# Side-chain swaps in a minibinder against an Azospirillum DUF2783 protein

The target is a DUF2783 domain-containing protein from Azospirillum.

Target sequence: MTDNLPARVAALELLVEQLIYERVMMTDSPDTAVRTAMGMLTQMASERPGVPPAAVGALADVLAQVMMRLEESR

Starting binder: MEAAKTAIEMILLITPIDVFLAEKSKGAPKSKQETARKNHIIFIEELRKLKAAIAGDPDKEMHRKLDEAIAANEDLLKLIEDLVEELSQ

Predicted structure:
């Protein structure tokens, strides 16, 4: 049964954002950690053929949201 | 279904980043590592629920990618569990 699939996808996306935010906050330099993660995303997108632009964009949005949360916590 | 495929692809991209972040956060206190462990268990459970929800879909590549994502995240969970155990001594 797949009638709850959109809700399940939304829950996964929220969990990803929360996991990344929590892990970033566990580092010595959260701002540096997020900036490095963005660089890793850019490099993986350029090196991996067939990576869907929508997935790259979704992850970039997650990292941008983490960045915004870090700025708000100051 | 397209949203599920996009989410799976995003999770495959984030997993190496998550490994990097786990390495950079190894100095965090045991209590934070235990929280990370618990949250990662929940995440893997949600991935398994997604797998069940899409089980009838004929897209074999999507299923392979989800299996890959689950396996990679189980490997990461093992690293976190080993760290928590080490800190418990």
């Amino acid at each position: 049964m797949t009638d709850n699939l959109p809700a399940r996808v939304a829950a996964l996306e929220l969990l990803v954002e929360q996991l990344i935010y929590e892990r970033v906050m566990m580092t010595d330099s959260p701002d540096t950690a997020v900036r490095t993660a963005m660089g890793m995303l850019t490099q993986m997108a350029s090196e991996r053929p067939g990576v869907p632009p929508a997935a790259v964009g979704a992850l970039a949005d997650v990292l941008a949201q983490v960045m915004m949360r870090l700025e708000e916590s100051r | 279904m397209e949203a599920a495929k996009t989410a799976i692809e995003m999770i495959l991209l984030i997993t190496p980043i998550d490994v990097f972040l786990a390495e950079k956060s190894k100095g965090a206190p045991k209590s934070k590592q235990e929280t990370a462990r618990k949250n990662h268990i929940i995440f893997i459970e949600e991935l398994r629920k997604l797998k069940a929800a899409i089980a009838g879909d004929p897209d074999k590549e999507m299923h392979r990618k989800l299996d890959e994502a689950i396996a990679a995240n189980e490997d990461l969970l093992k690293l976190i569990e080993d760290l928590v155990e080490e800190l418990s001594q």

Every structure and every effect on binding here comes from computation, and none has been measured.

## 1. Tyrosine in place of Ile17

The first mutant puts tyrosine in place of Ile17, a residue in the binder's first helix that rests against the target's Ala37, Met40, Leu41 and Met44. The swap is predicted to weaken binding.

Tyr17 keeps Ala37 and Met40 and hydrogen-bonds to the backbone of target Ala33, but gives up Leu41 and Met44. Binder Asp18 also loses its salt bridge to target Arg23. The longer, polar-tipped ring probably fits this greasy patch poorly. The starting design remains the template, meaning the best design so far, on which each swap is made.

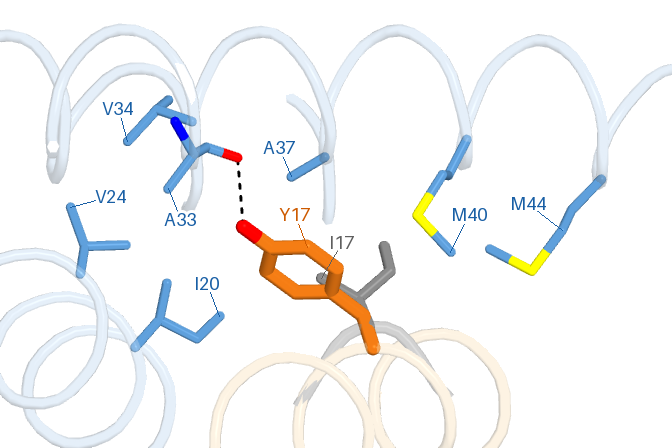
Tyrosine in place of Ile17, with the old side chain gray, the new one orange, and target residues including Ala33, Ala37, Met40 and Met44 blue. Each close-up shows one of several predicted models, with close polar atoms joined by dashes; the text goes by what most predictions agree on, which may be fewer bonds.

## 2. Leucine in place of Asp18

Binder Asp18 touches target Ile20 as well as pairing with Arg23, and here it becomes leucine. This variant is predicted to bind the target far better.

Leu18 lies against the target's Leu19 and Ile20, while binder Gln33 gains a hydrogen bond to Arg23 and a contact with target Met26. Burying a carboxylate beside hydrophobic side chains is costly, so leucine likely suits the spot better, and Arg23 still finds a polar partner. This mutant becomes the template.

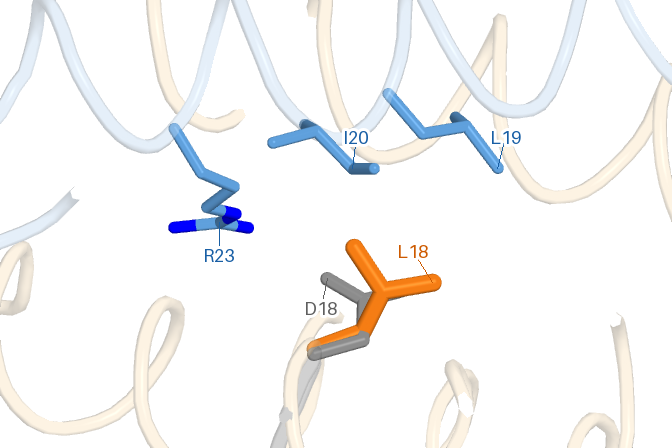
Leucine in place of Asp18, beside target Leu19, Ile20 and Arg23.

## 3. Histidine in place of Gln33

Next comes histidine in place of Gln33, the residue in the binder's second helix that now engages target Arg23 and Met26. The mutant is expected to bind about as avidly as the template.

His33 reproduces the hydrogen bond and the Met26 contact, which suggests that a neutral imidazole can stand in for the amide. With nothing gained, Gln33 stays.

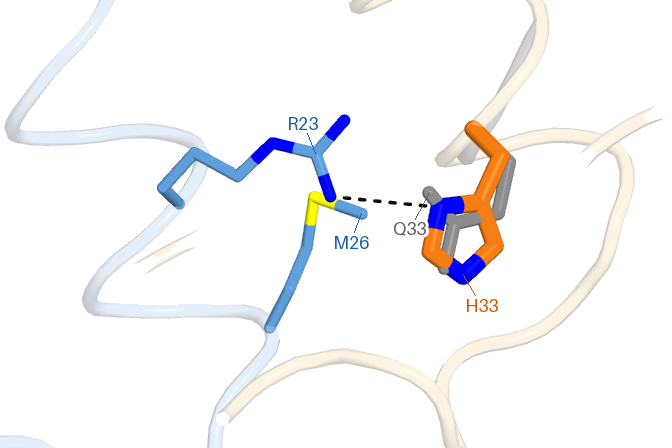
Histidine in place of Gln33, with target Arg23 and Met26.

## 4. Leucine in place of Ile80

Ile80, in the binder's third helix, only grazes target Arg23. With leucine in its place, the target is predicted to be held about equally tightly.

Leu80 is just as marginal a partner for Arg23. Exchanging similar hydrophobic residues at the fringe of the interface probably matters little, and the swap is not kept.

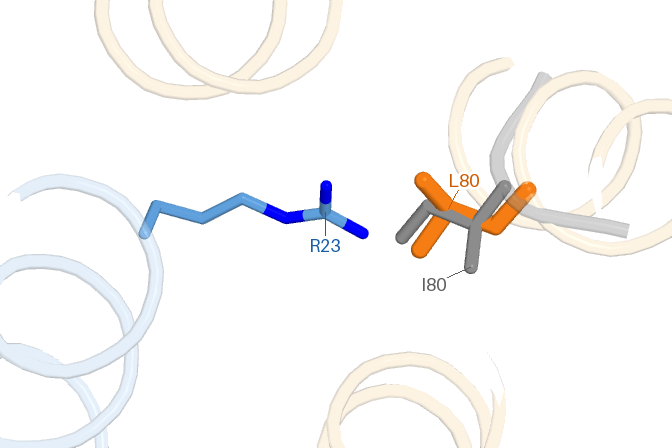
Leucine in place of Ile80, near target Arg23.

## 5. Phenylalanine in place of Gln33

This mutant has phenylalanine in place of Gln33, which hydrogen-bonds to target Arg23 and leans on target Met26. In the modelling, it underperforms the template.

Phe33 still meets Met26 but cannot make the hydrogen bond. Arg23 instead bonds to the backbone of binder Ala36, and binder Leu21 loses touch with target Ile20. That arrangement seems a poor substitute for a neutral polar partner at position 33, so the template stands.

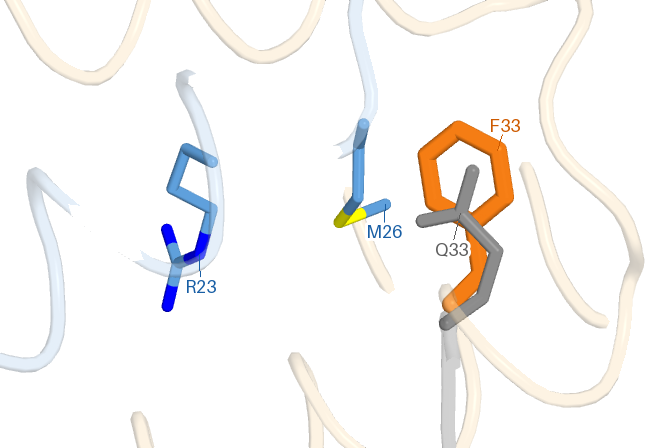
Phenylalanine in place of Gln33, with target Arg23 and Met26.

## 6. Tyrosine in place of Leu13

Leu13, in the binder's first helix, nestles among the target's Met44, Val51, Ala55 and Val56. Tyrosine in its place is computed to weaken binding.

Tyr13 retains Met44 and Val51 and reaches target Arg48, but leaves Ala55 and Val56. The ring is probably too long for the hydrophobic recess that leucine fills. Leu13 is retained.

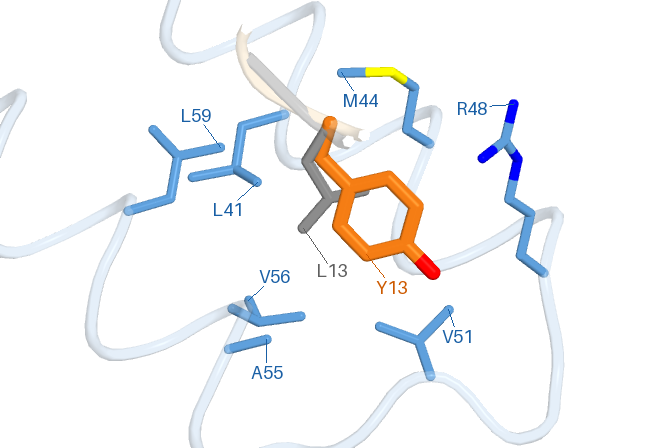
Tyrosine in place of Leu13, among target Met44, Arg48, Val51, Ala55 and Val56.

## 7. Threonine in place of Leu47

Here threonine takes the place of Leu47, which contacts target Leu12 from the binder's second helix. The prediction is that this variant binds about equally well.

Thr47 hardly reaches Leu12, while new contacts appear elsewhere, including binder Ala7 with target Val9. Binder Phe43 and Leu50 also cover Leu12, which may make the shorter side chain tolerable. The template keeps leucine.

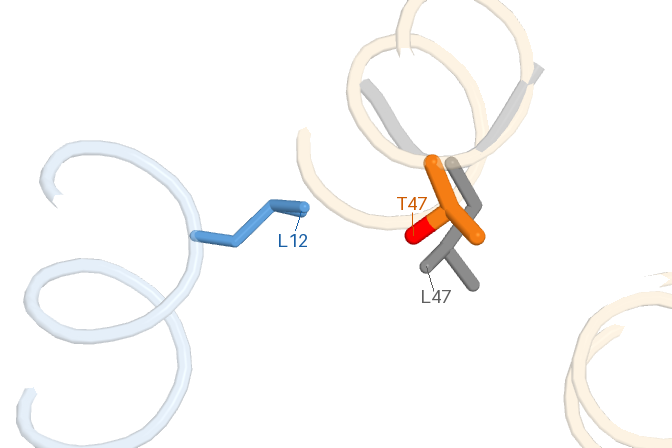
Threonine in place of Leu47, near target Leu12.

## 8. Tryptophan in place of Leu13

This swap sets tryptophan in place of Leu13, amid target Met44, Val51, Ala55 and Val56. The mutant is expected to bind less avidly than the template.

Trp13 picks up the target's Ala45 and Arg48 but, like tyrosine, abandons Ala55 and Val56. Large aromatics appear to be steered out of the recess, and what they find outside does not seem to repay the loss. The swap is dropped.

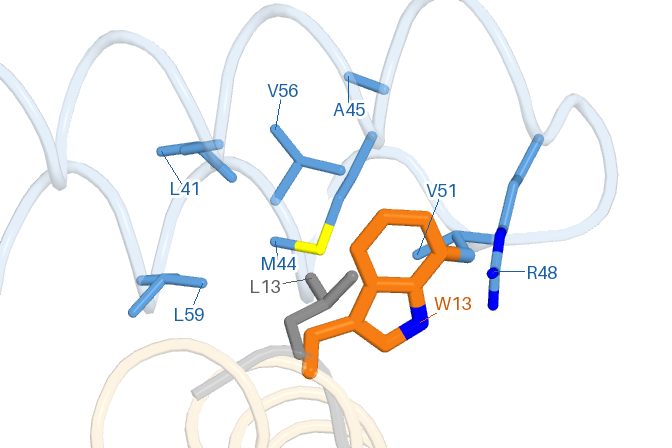
Tryptophan in place of Leu13, among target Met44, Ala45, Arg48, Val51 and Val56.

## 9. Leucine in place of Ala28

Ala28 sits in the loop after the binder's first helix and touches target Met26. Should leucine take its place, the target is predicted to be held more weakly.

Leu28 also touches Met26, but binder Gln33 no longer does, and binder Leu21 parts from target Ile20. The extra bulk may crowd its neighbours without adding a partner. Alanine stays.

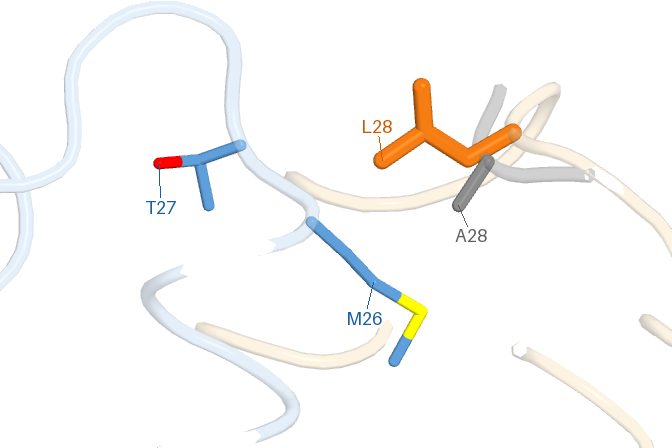
Leucine in place of Ala28, beside target Met26 and Thr27.

## 10. Aspartate in place of Gln33

Aspartate in place of Gln33 puts a negative charge where the amide meets target Arg23 and Met26. As computed, this binder falls short of the template.

Asp33 forms a salt bridge with Arg23 and keeps Met26, yet binder Ala22 loses its contact with that arginine. Stripping water from a carboxylate may cost more than the ion pair returns, consistent with a preference for neutral hydrogen-bonding groups here. Glutamine is kept.

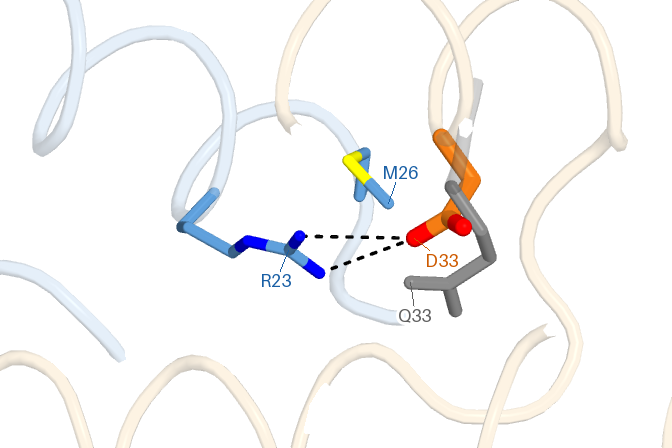
Aspartate in place of Gln33, with target Arg23 and Met26.

## 11. Glycine in place of Ala53

Ala53, late in the binder's second helix, just brushes the target's Thr2, Leu5 and Arg8. Glycine in its place leaves predicted binding about as it is.

Gly53 makes no lasting contact with the target, so the lost methyl group was probably contributing little. The template is unchanged.

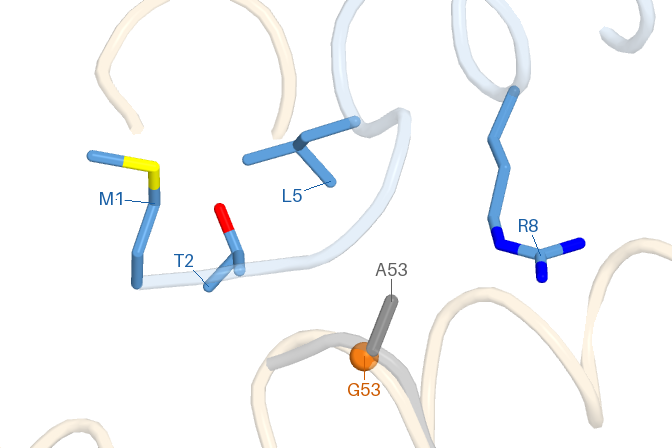
Glycine in place of Ala53, near target Thr2, Leu5 and Arg8.

## 12. Tyrosine in place of Ile42

Ile42, in the binder's second helix, lies against target Leu15. The variant with tyrosine there is modelled to bind about as well as the template.

Tyr42 meets the same leucine, and its hydroxyl finds no partner on the target. The site seems to have room for a ring without rewarding one, so isoleucine remains.

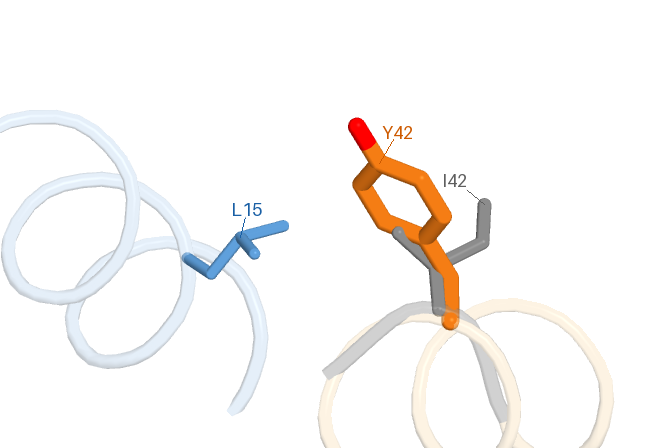
Tyrosine in place of Ile42, beside target Leu15.

## 13. Glutamine in place of Ser25

Ser25, near the end of the binder's first helix, hydrogen-bonds to target Arg23 and tucks against target Met26 and Thr27. With glutamine in its place, the binder is expected to bind less avidly than the template.

Gln25 touches Arg23 and Met26 but loses the hydrogen bond and Thr27. Arg23 takes up bonds to binder His40 and the backbone of binder Ala36. The longer side chain, although polar, probably displaces the arginine. Serine stays.

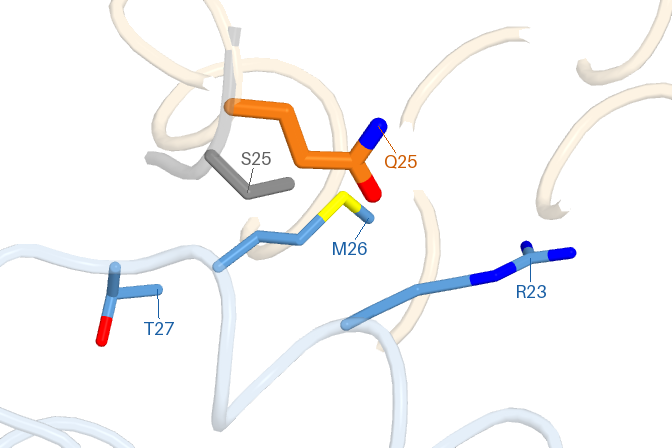
Glutamine in place of Ser25, with target Arg23, Met26 and Thr27.

## 14. Isoleucine in place of Gln33

This mutant carries isoleucine in place of Gln33, the partner of target Arg23 and Met26. If it were adopted, the predicted hold on the target would be weaker.

Ile33 keeps only Met26, and binder Ser25 shifts its hydrogen bond to the backbone of Arg23. As with phenylalanine, a nonpolar side chain seems to serve the methionine while unsettling the bonds around the arginine. The swap is set aside.

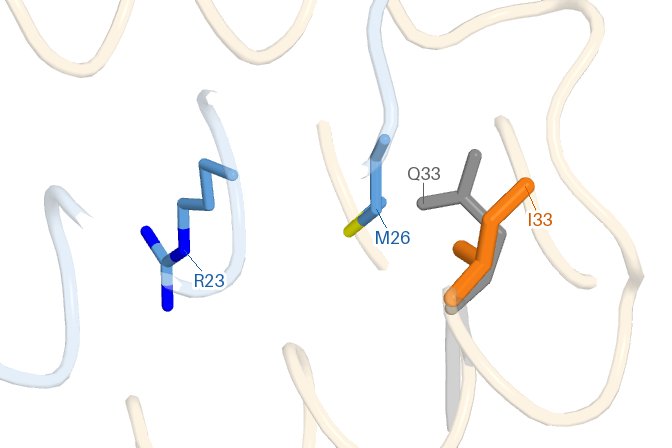
Isoleucine in place of Gln33, with target Arg23 and Met26.

## 15. Alanine in place of Ile14

Alanine in place of Ile14 trims a residue in the binder's first helix that contacts the target's Val16, Ile20 and Leu59. In the prediction, this binder outperforms the template.

Ala14 touches only Leu59. However, binder Met10 gains target Glu13 and Ala55, and binder Pro16 gains target Met44, while binder Ile11 and Ile17 lose target Leu12 and Leu41 respectively. Removing bulk may let the helix settle more comfortably, though this mixed exchange does not establish the cause. The mutant, carrying Ala14 and Leu18, becomes the template.

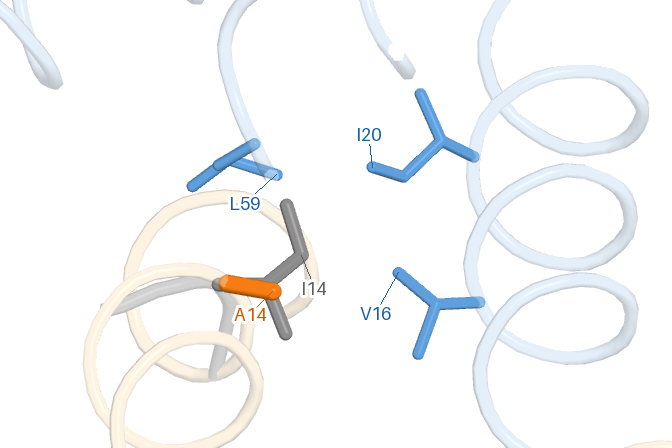
Alanine in place of Ile14, among target Val16, Ile20 and Leu59.

## 16. Arginine in place of Lys32

Lys32, in the binder's second helix, runs alongside target Met26. Arginine in its place leaves computed binding essentially unchanged.

Arg32 keeps that contact and adds a hydrogen bond to the backbone of target Met25. Such a bond may merely replace one to water, which would explain the lack of benefit. Lysine is retained.

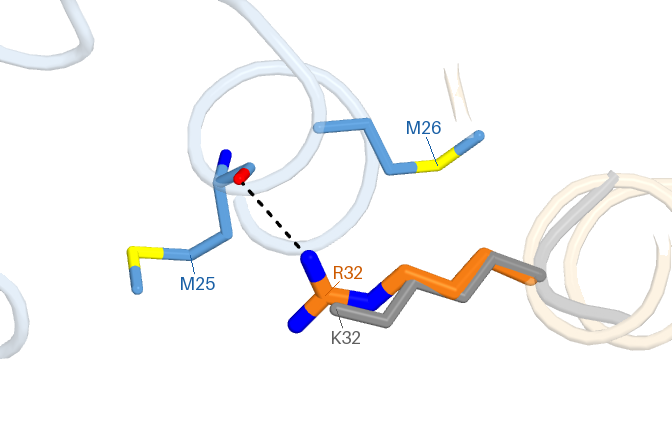
Arginine in place of Lys32, beside target Met25 and Met26.

## 17. Tryptophan in place of Ser25

Here tryptophan takes the place of Ser25, which bonds to target Arg23 and touches target Met26 and Thr27. This variant is predicted to bind far worse than the template.

Trp25 lies against Arg23 and Met26, with neither the hydrogen bond nor the Thr27 contact. Arg23 also separates from binder Ala22 and Gln33 and bonds to binder Ala36 and His40 instead. The bulky indole likely forces the arginine out of position, and the swap is not kept.

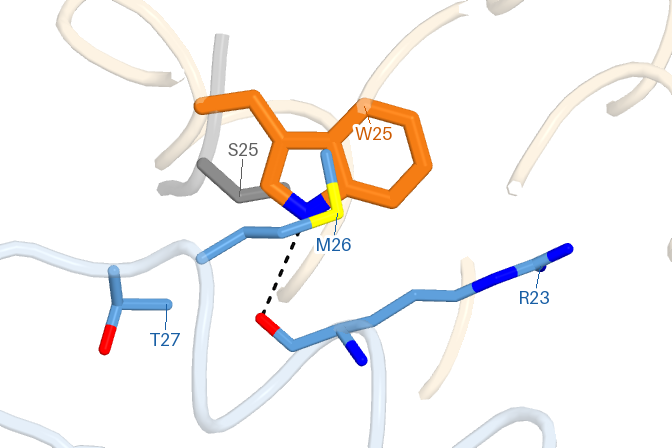
Tryptophan in place of Ser25, with target Arg23, Met26 and Thr27.

## 18. Isoleucine in place of Thr6

Thr6, early in the binder's first helix, touches target Ala54. With isoleucine in its place, the binder is expected to bind about as avidly as the template.

Ile6 extends to target Ala55 too. Binder Met10 and Leu13 already contact that alanine, so there is probably little surface left to bury. Threonine stays.

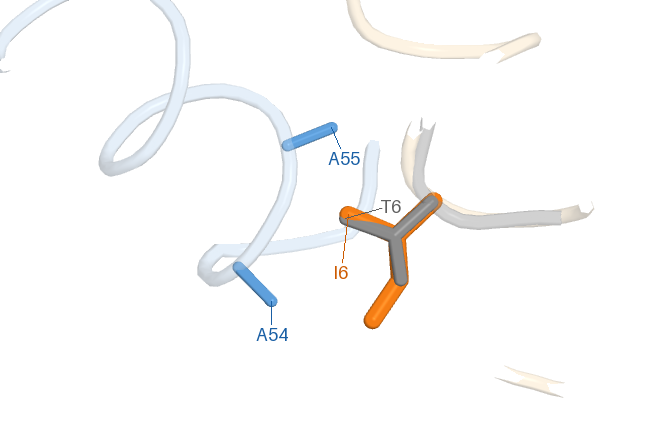
Isoleucine in place of Thr6, near target Ala54 and Ala55.

## 19. Leucine in place of Ser25

Leucine in place of Ser25 puts a branched hydrocarbon where serine meets target Arg23, Met26 and Thr27. As modelled, the mutant underperforms the template.

Leu25 holds on to Met26 alone, and binder Gln33 loses its hold on Arg23 and Met26. Arg23 again turns to binder Ala36 and His40. Glutamine, tryptophan and leucine all produce this shift despite their different chemistry, which points to size as the problem. Serine is kept.

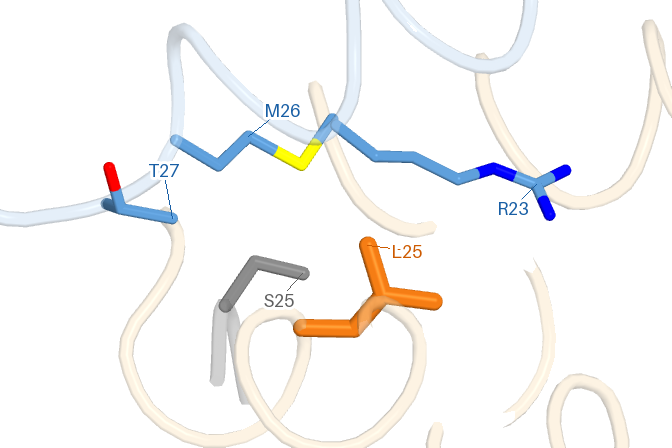
Leucine in place of Ser25, with target Arg23, Met26 and Thr27.

## The best design

The best design of the series is mutant 15, with alanine in place of Ile14 and leucine in place of Asp18. It is predicted to bind far better than the starting binder, and its interface is modelled with confidence.

Final binder: MEAAKTAIEMILLATPILVFLAEKSKGAPKSKQETARKNHIIFIEELRKLKAAIAGDPDKEMHRKLDEAIAANEDLLKLIEDLVEELSQ

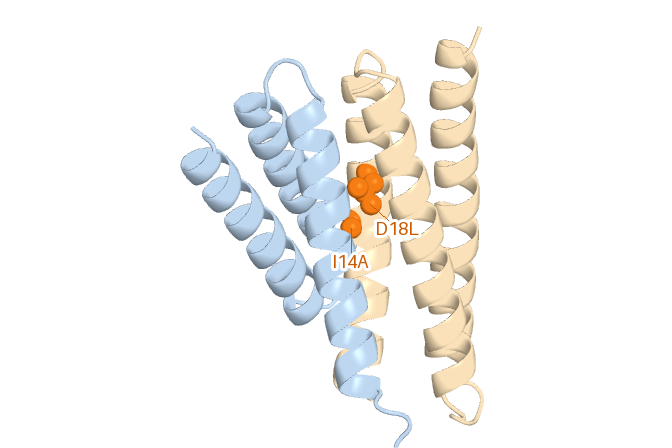
The whole final complex, with the target pale blue, the binder pale orange, and the changed side chains, Ala14 and Leu18, as orange spheres.

## What this target wants from a binder

The predictions favor a mostly hydrophobic face built from the binder's first two helices. On the first, aliphatic side chains of the appropriate size do best: leucine at 13 against target Val51, Ala55 and Val56, isoleucine at 17 against target Ala37, Met40 and Met44, and a small alanine at 14. The largest predicted gain comes from leucine at 18, facing target Leu19 and Ile20.

Binder Met10, Phe20, Leu21, Phe43 and Leu50 complete that face, flanked by binder Glu46 pairing with target Arg8 and binder Asn39 bonding to target Glu22. None of these is varied here, so their importance is inferred from the modelled contacts alone.

Around target Arg23 and Met26, the predictions favor compact or neutral polar binder residues: serine at 25, alanine at 28, and glutamine or histidine at 33. Binder positions 6, 32, 42, 47, 53 and 80 each tolerate the one swap tried, without improvement.

The predictions argue against large aromatics at 13 and 17, added bulk at 25 and 28, nonpolar residues at 33, and aspartate at 18 or 33, even though either aspartate can form a salt bridge with target Arg23.